The target is a bacterial OmpA-like domain-containing protein, with this sequence: MIDRLTVRVNFDTDKAVIRKADTGELQKAIAFVKKYPGYDISIEGHTDNVGKDKYNQALSERRAAAVKKYLVENGAANADKIKPTGYGKTRPIADNKTAEGKFRNRRVEILILSE

The starting design was a minibinder of 94 residues: SLESFTLDEHEAELKRLIRIARSGTADPAELIAALGDALDAAKRHLARIPDEFDGVPPVARLAAVAEEADHVLNKVELPYYQELARQKGEPFRQ

Computed backbone of the complex, before any changes:
């Protein structure tokens, strides 16, 4: 792994349109990925610990896929360089017993891979 | 309490809080607390329902509204926690 960016991306899965106010974190993702042309990219989706494992897994997969779609559509990277993966609630980075901890766990991570 | 809500009551409460969040008129700290608690309670209620009932209309409706509430909550929380970190002179921890 060469570099990592964490983003807190808000996707309205019932609506295909990303609103201007919701694009700030996605613009950070574009700028980040553009620094590493030609590198393989892993996009990891993550959730807090509330709800069914199945629900959290599916949501995390959709989040990772949505970030991939956004990066490809904006010309930041080729689709074949990006692997999206959902991890559900299995990889917390903060305490799920607090509101702020749950917020920190609800994230997407973008990893620039060495190979 | 929220934990004793029916499926329809959970749905109605989440829709109410989503509408308030989208109006932009509420105090962020109060909204985050209320919407976060309501969302957690709805998700805990859904977690007690066996998967074979996922297609039952009130179950499916609540699941959809809960996913919408999750997105709305994240949208309110991000600038709020960014501002708290800035006020403390700390970098925003991701």
């Amino acid at each position: 792994m060469i570099d990592r960016l964490t983003v807190r991306v808000n996707f309205d899965t019932d609506k295909a349109v990303i609103r201007k106010a919701d694009t700030g974190e996605l613009q950070k993702a574009i700028a980040f990925v553009k620094k590493y042309p030609g590198y393989d990219i892993s996009i990891e989706g993550h959730t807090d610990n509330v709800g069914k494992d199945k629900y959290n897994q599916a949501l995390s997969e959709r989040r990772a896929a949505a970030v991939k779609k956004y990066l490809v559509e904006n010309g930041a990277a080729n689709a074949d360089k990006i692997k999206p993966t959902g991890y559900g609630k299995t990889r917390p980075i903060a305490d799920n017993k607090t509101a702020e901890g749950k917020f920190r766990n609800r994230r997407v991570e973008i990893l620039i891979l060495s190979e | 309490s929220l934990e004793s809500f029916t499926l329809d009551e959970h749905e109605a409460e989440l829709k109410r809080l989503i509408r308030i969040a989208r109006s932009g008129t509420a105090d962020p700290a109060e909204l985050i607390a209320a919407l976060g608690d309501a969302l957690d309670a709805a998700k805990r209620h859904l977690a007690r329902i066996p998967d074979e009932f996922d297609g039952v209309p009130p179950v499916a409706r609540l699941a959809a509204v809960a996913e919408e509430a999750d997105h709305v909550l994240n949208k309110v929380e991000l600038p709020y926690y960014q501002e708290l970190a800035r006020q403390k002179g700390e970098p925003f921890r991701q």

The site on the target took in a strand and loops around T6 to D22, a loop running through D48, V50, G51 and K52, and helices carrying E25, Y55, L59, R63 and F103. Lysines and arginines were plentiful there, including R106 in a loop near F103. The binder faced this surface mainly with its second and third helices, the loop between them and its tail.

All structures and outcomes here came from computation, and none was measured in an experiment. Each trial altered the incumbent, meaning the best design so far, and was judged against it.

Trial 1 changed K to R at position 43, in the binder's second helix. The lysine formed a salt bridge with the target's D48, lay against its V50 and hydrogen-bonded to that residue's backbone. The predicted verdict was reduced binding, and the starting design stayed. The variant could not be placed reliably on the target. Arginine keeps the charge, so its broader, longer tip may have been a poor fit for this loop.

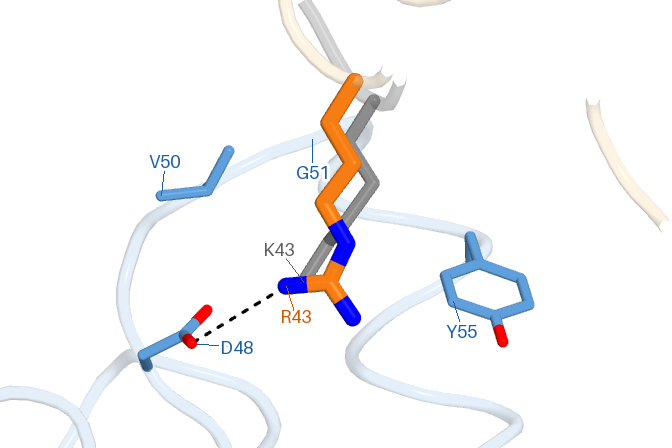
K to R at binder position 43, near the target's D48, V50 and Y55, with the old side chain gray, the new one orange and target residues blue. Dashes in these pictures mark polar contacts in a single prediction; the description keeps to bonds found in a majority of the models.

Trial 2 changed E to I at position 77, in the third helix. The glutamate rested against the target's F103 and made a salt bridge with its R106. The change left a weaker binder in the prediction and was discarded. No trustworthy complex emerged. Isoleucine could in principle sit against an aromatic ring, but it offers an arginine no polar partner, which was a plausible cost.

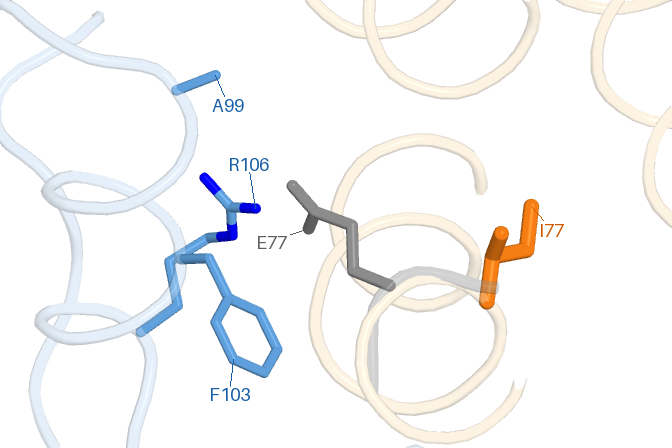
E to I at position 77, laid onto the earlier design's pose beside the target's A99, F103 and R106.

Trial 3 combined I to E at position 49 with E to L at position 77. The binder's I49, in the loop after the second helix, hydrogen-bonded through its backbone to the target's K52, while E77 touched the target's F103 and R106. Predicted binding was far worse than the incumbent's, so neither change was kept. Again the pose was uncertain. Leucine cannot pair with R106 either, but the loss could not be divided between the two changes.

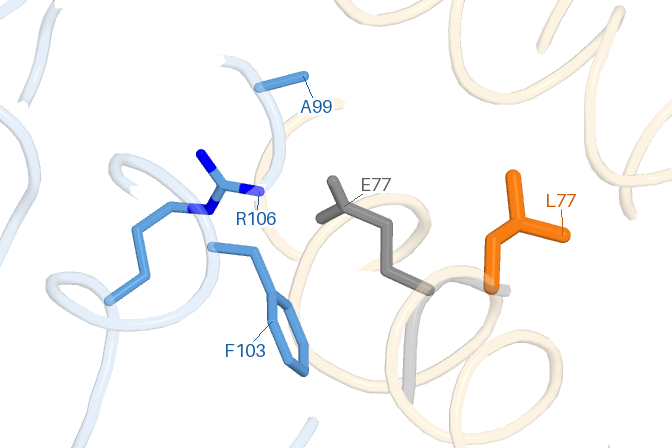
E to L at position 77, laid onto the earlier design's pose, with the target's A99, F103 and R106.

Trial 4 changed H to N at position 71, in the third helix. The histidine hydrogen-bonded to the backbone of the target's F11 and pressed against both F11 and D12. This variant was a keeper, predicted to bind better, and became the incumbent. Asparagine preserved the interactions with F11, gave up the D12 contact and added a hydrogen bond to the target's R63. A compact amide can donate and accept hydrogen bonds at once, which probably suited it to linking these two parts of the site. Elsewhere, among other shifts, the binder's K43 settled against the target's Y55 and its D51 picked up the target's K54.

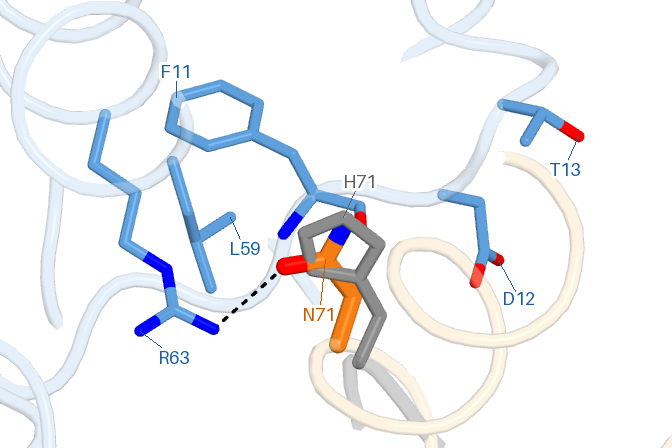
H to N at position 71, among the target's F11, D12, T13, L59 and R63.

Trial 5 changed E to N at position 77, where the glutamate still lay on the target's F103 and paired with its R106. The result was a badly impaired binder by prediction, and the incumbent held. Asparagine stayed against F103 but made no bond to R106. Polarity alone was evidently not enough: a side chain one carbon shorter probably could not reach the arginine.

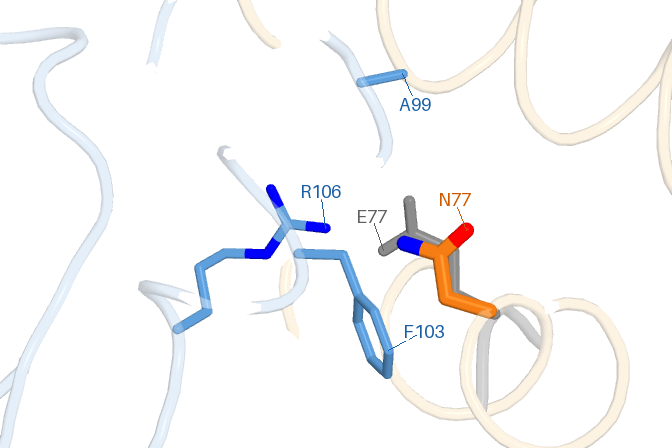
E to N at position 77, shown with the target's A99, F103 and R106.

Trial 6 changed L to V at position 78, in the third helix, where the leucine nestled against the target's R8, E25 and F103. The change was classed as strongly reducing predicted affinity and was dropped. There was no dependable pose to inspect. Valine is shorter and branches right beside the backbone, so it probably could not span the same space.

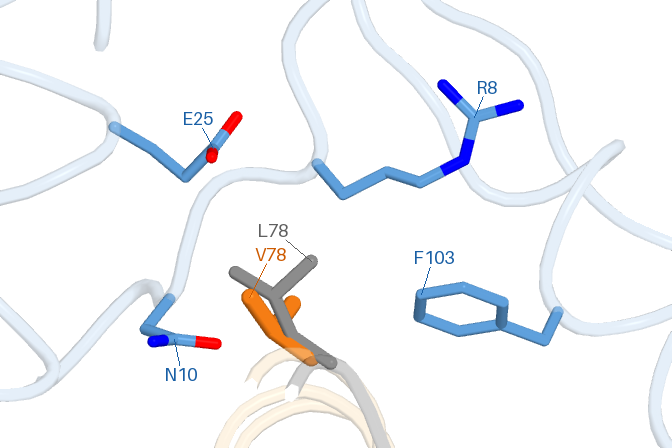
L to V at position 78, surrounded by the target's R8, N10, E25 and F103.

Trial 7 changed D to N at position 51, in the binder's loop. The aspartate formed salt bridges with the target's K52 and K54, and also leaned on K54. The computed verdict was reduced binding, leaving the incumbent in place. Asparagine managed only a hydrogen bond to K52, although the binder's D54 took up a salt bridge with K54. Since the two side chains are so alike in shape, the missing negative charge beside these lysines was the likely cause.

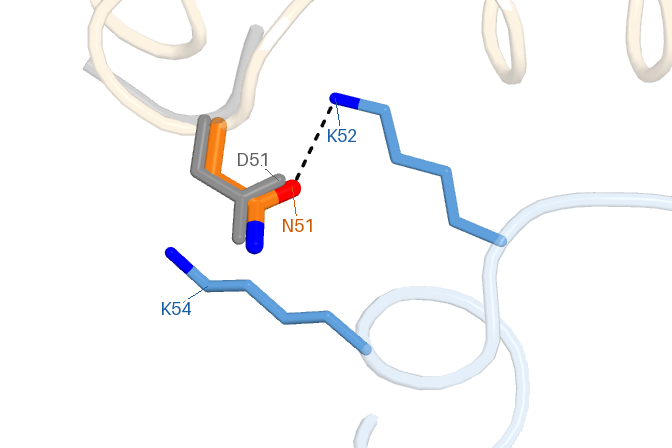
D to N at position 51, next to the target's K52 and K54.

Trial 8 changed F to M at position 5, in a loop near the binder's N terminus that had no lasting contact with the target. The change left a stronger binder in the prediction, and it was carried forward. Methionine made no lasting contact either. Elsewhere, the binder's N71 came to rest against the target's N10, and the target's K54 switched partners from the binder's D51 to its D54. These shifts did not clearly explain the gain, which may have arisen indirectly through the binder's own fold.

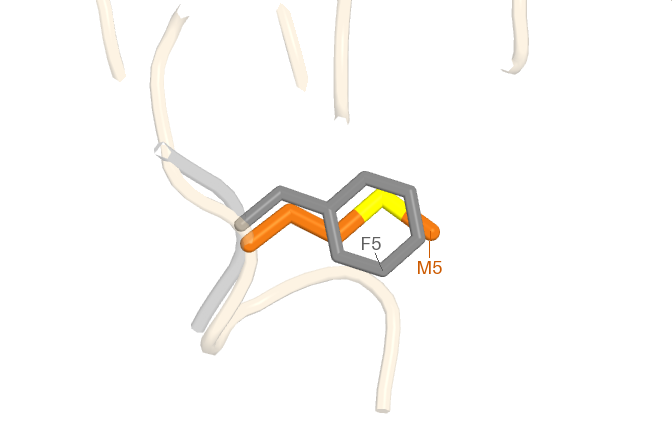
F to M at position 5, with no target residue close enough to be drawn.

Trial 9 paired R to Q at position 44 with A to T at position 66. The binder's R44, in the second helix, only grazed the target's V50, and A66, in the third, only grazed its Y55. Binding was predicted to be worse than the incumbent's, and both changes were set aside. Glutamine remained marginal, threonine made fuller contact with Y55, and the binder's D54 lost its salt bridge to the target's K52. The added contact brought no net benefit, though neither change could be blamed alone.

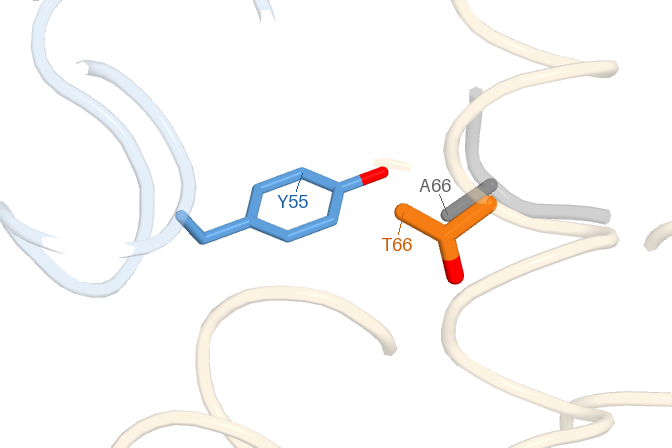
A to T at position 66, beside the target's Y55.

Trial 10 changed D to E at position 70, in the third helix. In the incumbent this aspartate formed salt bridges with the target's R63 and R106, while sitting close to the like-charged D48. This variant was one to drop, with poorer predicted binding. Glutamate kept the R63 bridge and stayed near D48, but merely lay against R106. The binder's K43 and E67 also lost contacts with the target's Y55. The extra carbon seems to have moved the charge away from the spot where it could serve both arginines.

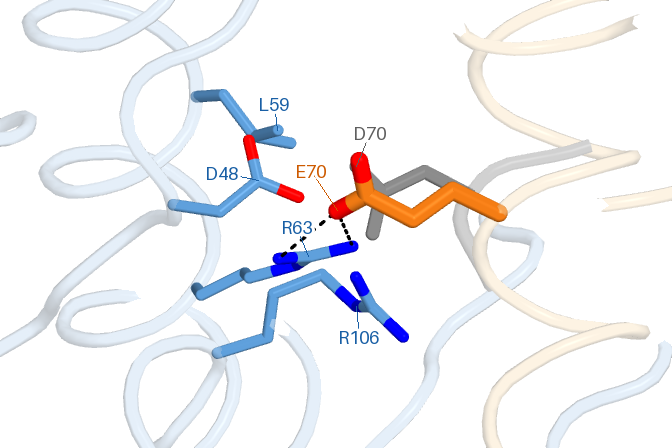
D to E at position 70, amid the target's D48, L59, R63 and R106.

Trial 11 changed R to K at position 93, in the binder's tail, where the arginine just brushed the target's R104. The prediction was for an essentially equivalent binder, so the incumbent stayed. Lysine was equally peripheral, as might be expected when one basic side chain replaces another at the edge. The bridge from the binder's D54 to the target's K52 also vanished here, suggesting that its loss need not be costly.

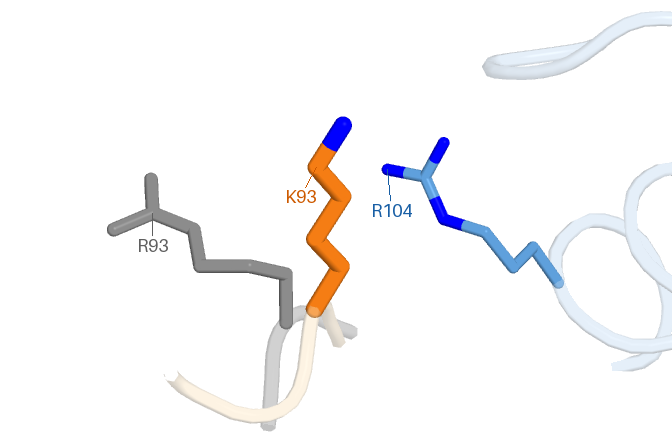
R to K at position 93, near the target's R104.

Trial 12 changed L to I at position 78, the leucine that touched the target's R8, E25 and F103. This was classed as sharply reducing computed affinity and was not kept. Isoleucine still met R8 and F103 but no longer E25, and the binder's E67 and N71 lost contacts with the target's Y55 and N10, respectively. Isoleucine has leucine's volume and valine's early branch, so the two results together suggested that shape mattered here as well as hydrophobicity.

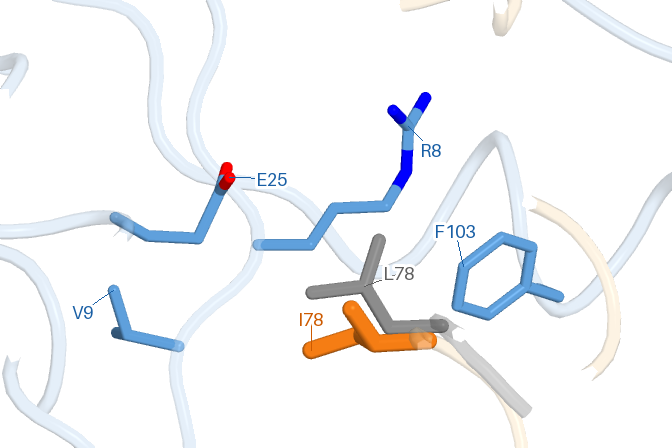
L to I at position 78, with the target's R8, V9, E25 and F103.

Trial 13 changed Y to N at position 81, further along the third helix. The tyrosine lay against the target's E100 and F103 and hydrogen-bonded to the E100 backbone. The predicted verdict was greatly reduced binding, and the tyrosine stayed. The variant had no convincing pose. Asparagine can form hydrogen bonds, but it probably lacked both the reach and the broad ring needed to cover this part of the target's helix.

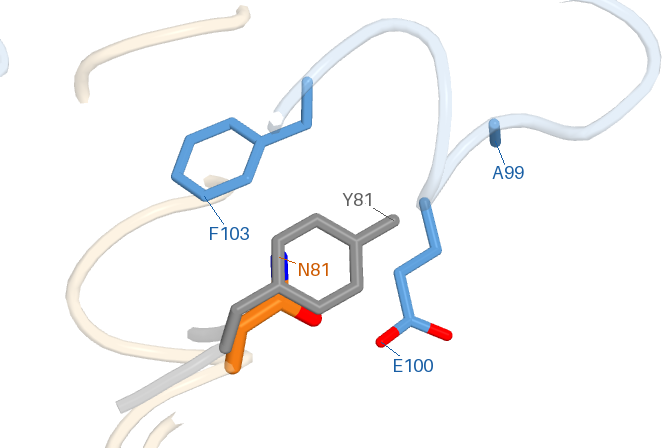
Y to N at position 81, facing the target's A99, E100 and F103.

Trial 14 changed A to W at position 47, in the second helix, where the alanine sat against the target's G51. This left a binder expected to be weaker, and the incumbent remained. Tryptophan touched the target's K52 as well as G51, and no other contacts were lost, so the contacts alone did not explain the decline. A bulky ring may simply have been awkward so close to the target's backbone.

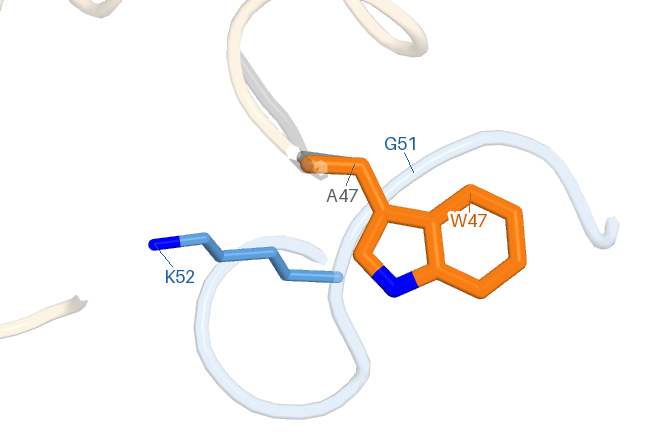
A to W at position 47, against the target's G51 and K52.

Trial 15 changed R to F at position 22, in the first helix. In the incumbent, the arginine formed a salt bridge with the target's D12. Modelled binding was on par with the incumbent's, and the change was not adopted. Phenylalanine gave up the bridge and rested against the target's R19. Either the two interactions were of similar worth, or neither counted for much.

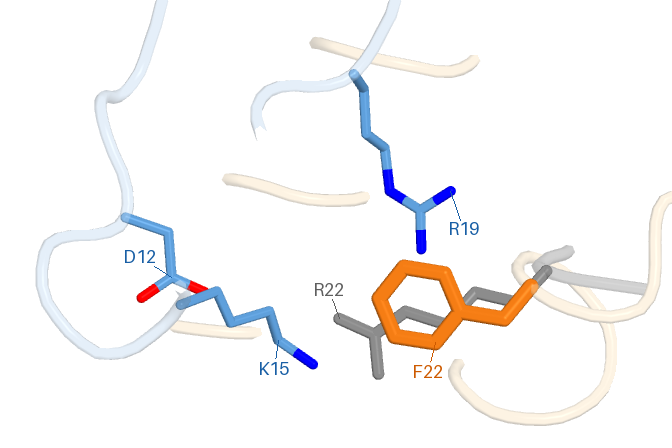
R to F at position 22, near the target's D12, K15 and R19.

Trial 16 changed A to R at position 66, the alanine that lightly touched the target's Y55. This variant was predicted to bind worse and was dropped. Arginine lay against Y55, but the binder's K43 lost its contact with that tyrosine, E67 bonded to it differently, and D54 lost its bridge to the target's K54. The long side chain probably disturbed its neighbours. Trial 9 was also consistent with little benefit from a larger residue here, though it included a second change.

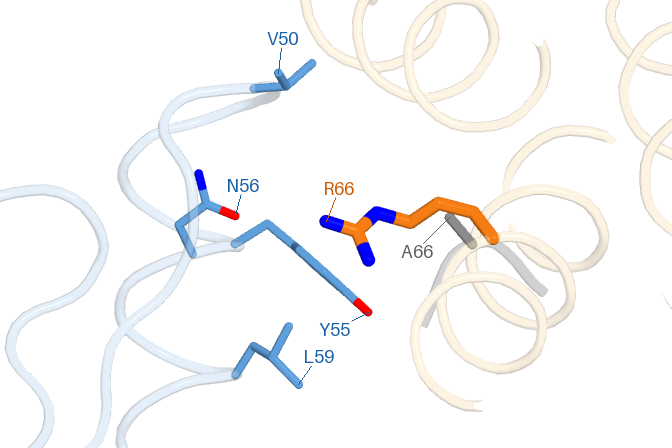
A to R at position 66, with the target's V50, Y55, N56 and L59.

Trial 17 changed K to H at position 75, in the third helix, where the incumbent's lysine rested on the target's A21. The computed result was a roughly equivalent binder, so the lysine stayed. Histidine rested on A21 too, suggesting that this contact did not depend on a full positive charge.

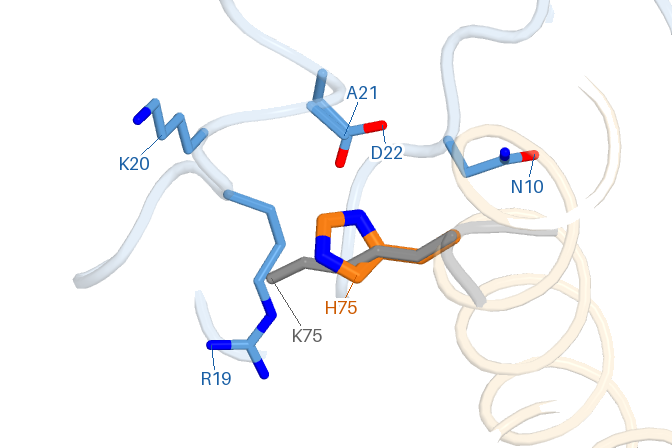
K to H at position 75, near the target's N10, R19, A21 and D22.

Trial 18 combined A to V at position 34 with E to Q at position 77. The binder's A34, in the second helix, had no persistent target contact, while E77 lay on the target's F103 and formed the salt bridge with its R106. The pair was classed as enhancing predicted affinity, and the variant became the incumbent. Valine likewise made no persistent contact. Glutamine stayed on F103 and hydrogen-bonded to both R106 and the backbone of the target's A99. The binder's N74 also gained a hydrogen bond to the backbone of the target's V9, although some packing on the target's N10 and R106 was lost.

Glutamine has glutamate's length, which fit the idea that position 77 needed a polar group able to reach R106, something isoleucine, leucine and asparagine all lacked. Still, neither change was tried alone, so the credit belonged to the pair.

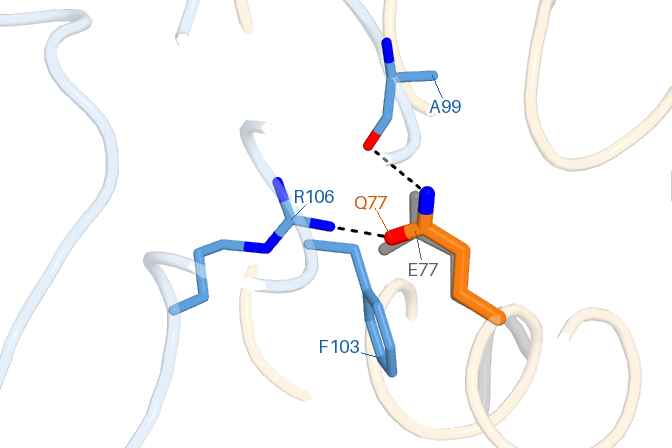
E to Q at position 77, alongside the target's A99, F103 and R106.

The best design overall carried F to M at position 5, A to V at position 34, H to N at position 71 and E to Q at position 77. It was predicted to bind far better than the starting design, with a confidently modelled interface. Its sequence was: SLESMTLDEHEAELKRLIRIARSGTADPAELIAVLGDALDAAKRHLARIPDEFDGVPPVARLAAVAEEADNVLNKVQLPYYQELARQKGEPFRQ

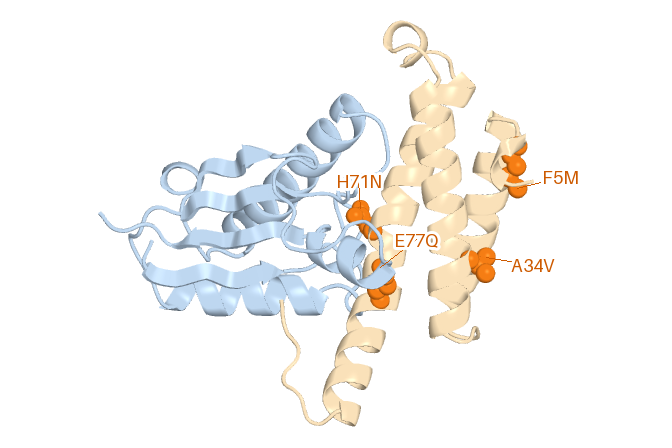
The whole final complex, with the target pale blue, the binder pale orange and the side chains that differ from the start as orange spheres.

For this target, the predictions favored a binder whose third helix carried the heart of the interface. Around the target's F103, that meant leucine at binder position 78, a large aromatic side chain like tyrosine at 81, and a long polar one at 77, either glutamate or glutamine, reaching the target's R106. Further along the site they favored short polar residues: aspartate at binder position 70 between the target's R63 and R106, and asparagine at 71 linking the target's F11 backbone to R63. On the other flank, lysine at binder position 43 suited the target's D48 and V50, and a negative charge at 51 suited its K52.

Binder positions 22, 75 and 93 tolerated the substitutions tried, while methionine at 5 helped for reasons the contacts left unclear. The predictions argued against early-branching side chains at 78, short or purely hydrophobic ones at 77, a small one at 81 and added bulk at 47 or 66. They also disfavored lengthening the charged residues at 43 and 70, where the right charge appeared to need the right reach.